Mutations in a minibinder against the Lj965 prophage protein

The target is the Lj965 prophage protein from Methanosarcinaceae: MSTLTNEEAKNYCRMEKKYLGNNMFYMPGEVHIPLHSVDRECEFILTVRINRVELTKASFQNRVRKSVVLLRIDLGGRMHRNPNHEDVPCPHIHIYKDGYDARWAYPLPSEFSDPSDAFKTLQEFMDYCNITLKPPIQKGLELY

The starting binder is: MEEEIKKILDHFERQYGFDHFDDFEDAFKHFLEFLEIHGIDTEKYRDLIRRVLYEAYQEWLKEQ

Backbone model:
């Protein structure tokens, strides 16, 4: 069952997104951060996961309509088997495709300059998703 | 309820895939969150959810 056309997904991916909350977020760990379109009519979720033991192992994703993955980057993880039975090594990017949801993965685009640096890649991922007002995400333990 | 959970599991697998998760417990934690987004009372149905996911996860492991 398709949830978006390819054109809808492209439009959501290009749409300007803003963090409008007041929270500070800390890594390593996993957080789910609500974002809004400029007109506030569309809601997105940025998920940031950096492994607490292997800091080069991370996943960053952007969802629309609560549960539909538009884009996901995986760092330091397993190979992914695409629907055509080809294995794509990590790091890779999943991109929504009508009829497949987020099952297709591709090599990272050149915009991602150093996949061994999870924080740098996170900043680049937010730029790639057109997040123009970024949530503050810092290294360290959450304070009180 | 089992049929609804299985339909949502199909969507979950299309968004993530079992190869995304470190192990079954990691998949289970994320599937619970996914089910909550879809309005399922995961506290009430926790044992059923675990069984349904476990069966699918074991099936996936056999295919590796």
């Amino acid at each position: 069952m398709s949830t978006l056309t390819n054109e809808e997904a492209k439009n959501y991916c290009r749409m300007e997104k803003k963090y409008l909350g007041n929270n500070m977020f800390y890594m390593p760990g996993e957080v789910h951060i609500p974002l809004h379109s400029v007109d506030r009519e569309c809601e997105f979720i940025l998920t940031v996961r950096i492994n607490r033991v292997e800091l080069t192992k991370a996943s960053f994703q952007n969802r629309v309509r609560k549960s539909v993955v538009l884009l996901r980057i995986d760092l330091g993880g397993r190979m992914h088997r695409n629907p055509n039975h080809e294995d794509v090594p990590c790091p890779h990017i999943h991109i929504y495709k009508d009829g497949y949801d987020a099952r297709w993965a591709y090599p990272l685009p050149s915009e991602f300059s150093d996949p061994s640096d999870a924080f740098k890649t996170l900043q680049e991922f937010m730029d790639y998703c057109n997040i123009t007002l970024k949530p503050p995400i810092q290294k360290g333990l959450e304070l009180y | 309820m089992e049929e609804e959970i299985k339909k949502i599991l199909d969507h979950f697998e299309r968004q993530y895939g079992f190869d995304h998760f470190d192990d079954f417990e990691d998949a289970f934690k994320h599937f619970l969150e996914f089910l909550e987004i879809h309005g399922i009372d995961t506290e009430k149905y926790r044992d059923l959810i675990r069984r349904v996911l476990y069966e699918a996860y074991q099936e996936w492991l056999k295919e590796q």

All structures and binding outcomes described here are computed predictions, not measurements.

With leucine in place of the binder's Gln15, in helix 1, binding is expected to be far weaker. Glutamine hydrogen-bonds to the target's Asp101 and Val69 backbone, rests against Asp101, and bonds through its own backbone to target Arg72. The variant has no reliable bound position, probably because a leucine side chain cannot form hydrogen bonds. The starting design remains the baseline.

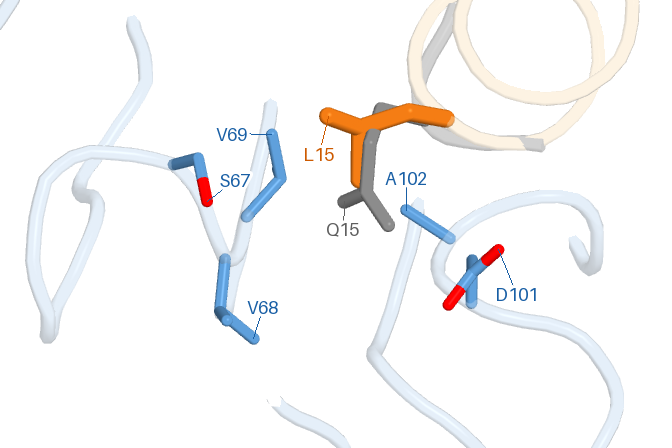
Leucine (orange) in place of Gln15 (gray), with target residues in blue, including Val69 and Asp101. Dashes in these pictures mark polar contacts in a single prediction; the text goes by what most predictions agree on, which may be fewer bonds.

It would seem that leucine in place of Phe21, in the binder's loop, leaves predicted affinity about where it was. The backbone hydrogen bonds from binder positions 21 and 22 to target Arg78 disappear, and leucine only grazes target Arg49. Binder His20 also loses its bond to target Asp74, while binder Asp19 gains a salt bridge to target Arg72, which may compensate. Phe21 stays.

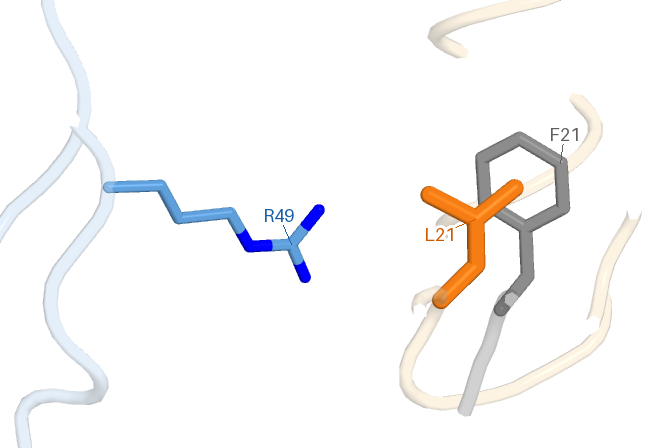
Leucine in place of Phe21, beside target Arg49.

As a result of lysine in place of Arg14 and asparagine in place of Asp22, much of the binder's predicted affinity is lost. Arg14 lies against the target's Asp101 and Arg103 and forms a salt bridge with the former, while Asp22 pairs with the target's Lys57 and Arg49. The variant finds no convincing fit. Disrupted charge pairing is a likely cause, but this step cannot separate the mutations, and neither is kept.

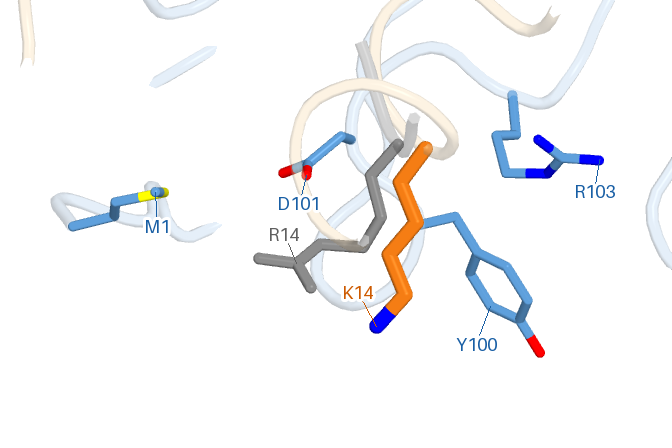
Lysine in place of Arg14, with target Met1, Tyr100, Asp101 and Arg103.

Methionine in place of Glu33, in the binder's helix 2: modelled binding improves over the baseline. Glutamate hardly reaches target His32, whereas methionine packs against it. A flexible, nonpolar side chain plausibly covers the histidine ring better than a carboxylate that prefers water. Met33 is carried forward.

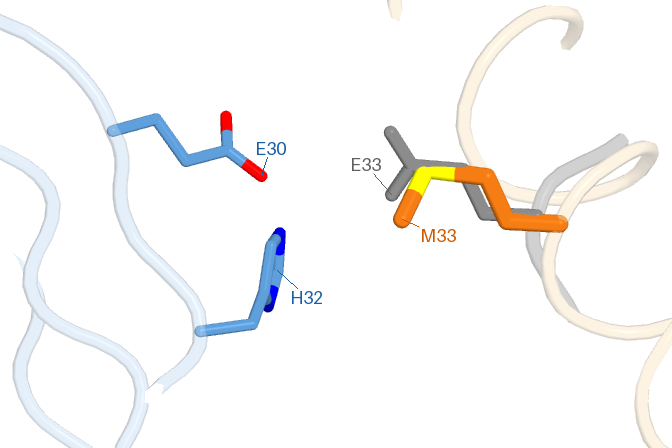
Methionine in place of Glu33, near target Glu30 and His32.

The predicted effect of glutamine in place of the binder's Glu13, together with glutamate in place of its Arg51, is positive. Position 13, in helix 1, only brushes target Arg103 before and after, and position 51, in helix 3, has no lasting target contact in either form. Binder Tyr16 even loses a backbone hydrogen bond to target Arg72. The contacts do not explain the gain, and the two mutations enter the baseline as a pair.

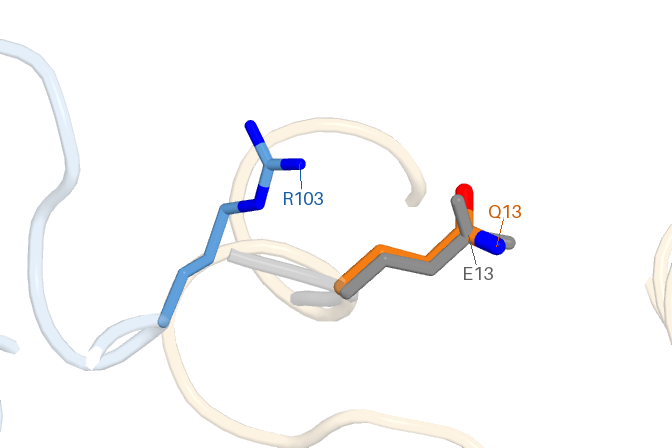
Glutamine in place of Glu13, near target Arg103.

Looking at leucine in place of Ile8, in the binder's helix 1, the computed verdict is neutral. Isoleucine rests against target Met1, while leucine makes no persistent contact, and binder Arg14 loses its salt bridge to target Asp101. Neither contact therefore appears essential, but with nothing gained, Ile8 stays.

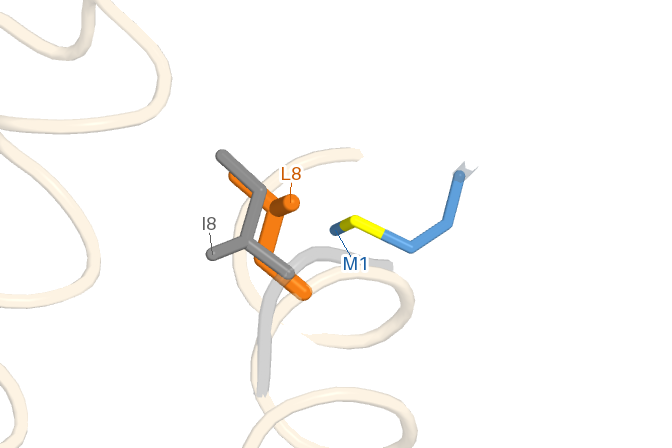
Leucine in place of Ile8, with target Met1.

With serine in place of Asp19, in its loop, the binder is expected to bind much less tightly. Aspartate sits against target His80 and hydrogen-bonds to it, and the variant cannot be placed on the target with confidence. Serine may be too short for this contact, and it removes a negative charge near several target arginines. Asp19 is retained.

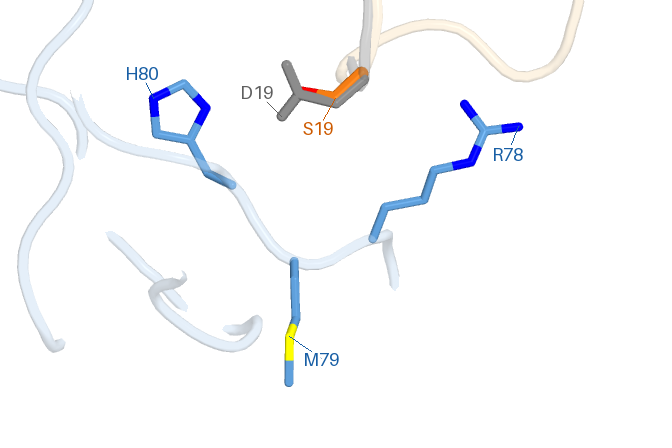
Serine in place of Asp19, laid onto the earlier design's pose, with target Arg78, Met79 and His80.

It would seem that serine in place of the binder's neighboring His20 leaves predicted affinity far lower. Histidine packs against target Arg72 and hydrogen-bonds to target Asp74. No dependable complex emerges with serine, which presumably lacks both the flat surface and the reach of the ring. The baseline keeps His20.

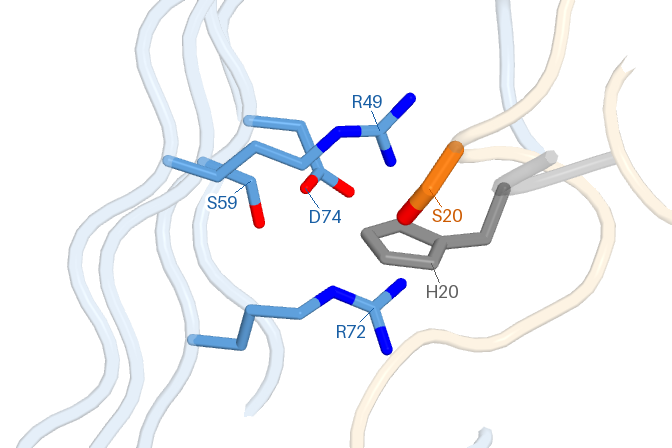
Serine in place of His20, with target Arg49, Ser59, Arg72 and Asp74.

As a result of asparagine in place of Lys29, in the binder's helix 2, predicted affinity is neither gained nor lost. Lysine only skims target Glu30 and asparagine has no regular partner, so there seems to be little to lose. The mutation is not adopted.

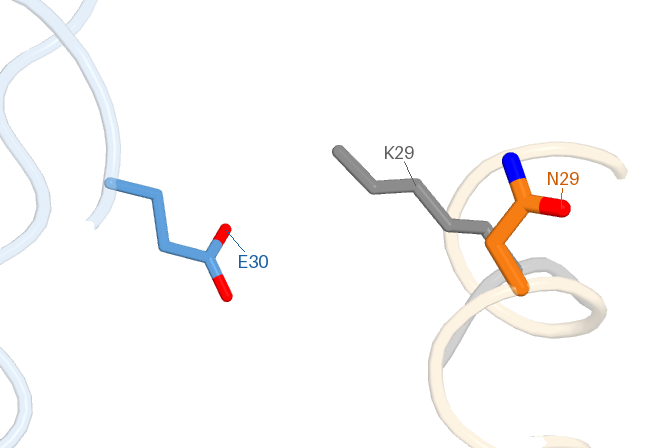
Asparagine in place of Lys29, with target Glu30.

Phenylalanine in place of His11, in the binder's helix 1: predicted binding improves over the baseline. Both rings lie against target Met1, but phenylalanine is more hydrophobic and probably suits methionine better. Binder Tyr16 also gains packing against target Arg72, which may contribute. Phe11 joins the baseline.

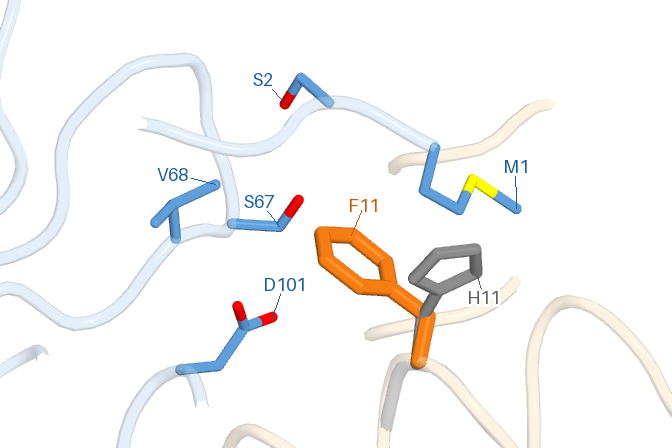
Phenylalanine in place of His11, with target residues including Met1, Val68 and Asp101.

The effect of arginine in place of the binder's Gln15 on modelled binding is strongly negative. Glutamine's hydrogen bonds to target Val69, Arg72 and Asp101 give way to a complex with no trustworthy arrangement. Arginine could in principle pair with Asp101, but since it fails as leucine does, the site seems to need both glutamine's size and its amide group. Gln15 stays.

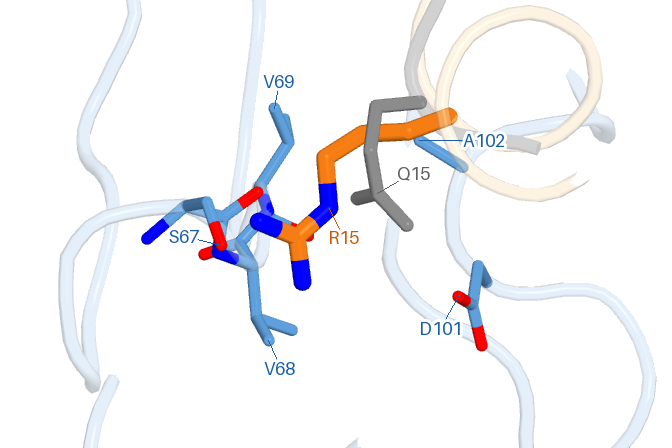
Arginine in place of Gln15, laid onto the earlier design's pose, near target Val69, Asp101 and Ala102.

Looking at tyrosine in place of the binder's Phe11, the predicted binding verdict is unfavorable. Either ring packs against target Met1, so the contacts do not account for the difference. Since histidine and tyrosine both trail phenylalanine, a polar group on the ring may be poorly accommodated here. Phe11 is retained.

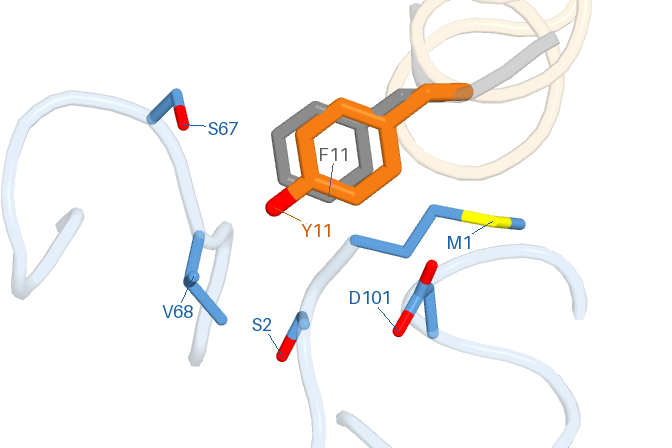
Tyrosine in place of Phe11, with target residues including Met1, Val68 and Asp101.

With arginine in place of Lys29, the binder is expected to bind about as tightly. Lysine's glancing contact with target Glu30 becomes a salt bridge, but the arginine also comes close to the positive charge of target Arg49. Attraction and repulsion may cancel, and the baseline keeps Lys29.

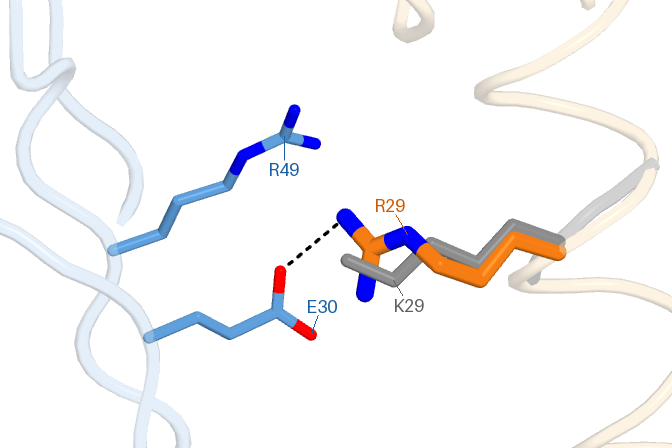
Arginine in place of Lys29, with target Glu30 and Arg49.

It would seem that proline in place of the binder's Asp22, with lysine in place of its Asp26 in helix 2, leaves computed affinity far lower. Both aspartates form salt bridges with target Arg49, and Asp22 also engages target Lys57 and Arg78. The variant has no well-defined binding mode. Lysine may repel this basic patch, and proline removes a charge and may distort the loop, but their shares are unknown. Both are dropped.

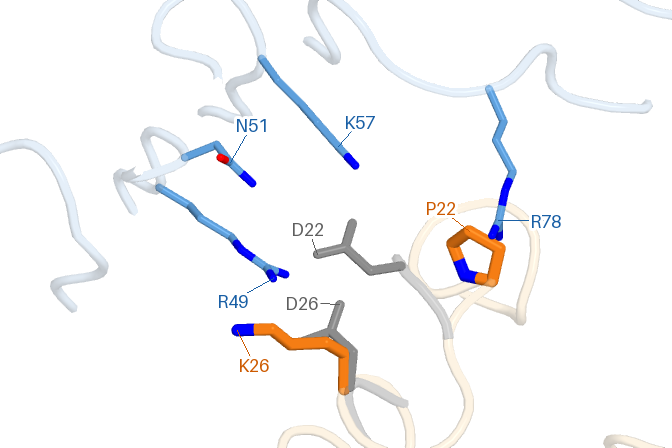
Proline in place of Asp22 and lysine in place of Asp26, laid onto the earlier design's pose, near target Arg49, Lys57 and Arg78.

As a result of glutamine in place of the binder's Asp26, predicted affinity falls. The salt bridge to target Arg49 dwindles to a faint contact, and binder Asp22 loses its own bridge to that arginine. Along helix 2, His30 and Met33 stop packing against target Glu30 and His32, respectively. This suggests that the charge at position 26 helps seat the helix, and Asp26 stays.

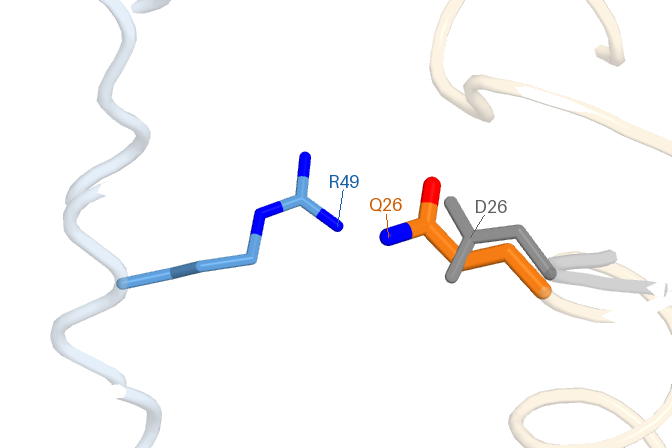
Glutamine in place of Asp26, beside target Arg49.

Asparagine in place of Asp19 and glutamine in place of Asp22, both in the binder's loop: predicted binding deteriorates sharply versus the baseline. The aspartates hold target His80, Arg49 and Lys57, whereas the variant has no credible docked position. Amides can still hydrogen-bond, so the loop probably needs negative charge, though neither mutation can be blamed individually. The baseline is unchanged.

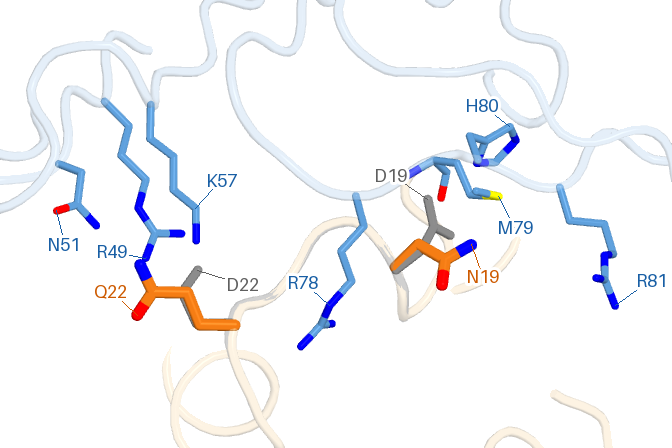
Asparagine in place of Asp19 and glutamine in place of Asp22, laid onto the earlier design's pose, near target Arg49, Lys57, Arg78 and His80.

The best design carries Phe11, Gln13, Met33 and Glu51. It has a confidently modelled interface and is predicted to bind far better than the starting design. Its sequence is: MEEEIKKILDFFQRQYGFDHFDDFEDAFKHFLMFLEIHGIDTEKYRDLIREVLYEAYQEWLKEQ

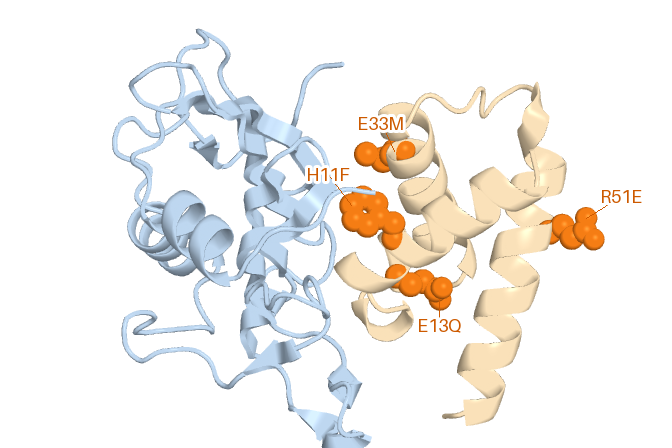
The final complex, with the target pale blue, the binder pale orange and the side chains that differ from the start as orange spheres.

The predictions favor a binder with precise polar contacts and acidic side chains facing the target's basic patch. On the binder, that means glutamine at 15 for target Val69 and Asp101, aspartate at 19 for target His80, histidine at 20 for target Arg72 and Asp74, and aspartate at 26 for target Arg49. Aspartate at 22, bridging target Arg49 and Lys57, appears to belong with them, although it is only ever changed alongside another residue.

Around these contacts, the predictions favor nonpolar packing, with phenylalanine at 11 against target Met1 and methionine at 33 against target His32. Binder positions 8, 21 and 29 tolerate the mutations tried without benefiting. The changes to avoid are leucine or arginine at 15, a polar ring at 11, shortening 19 or 20 to serine, and neutralizing or reversing the negative charges that face target Arg49.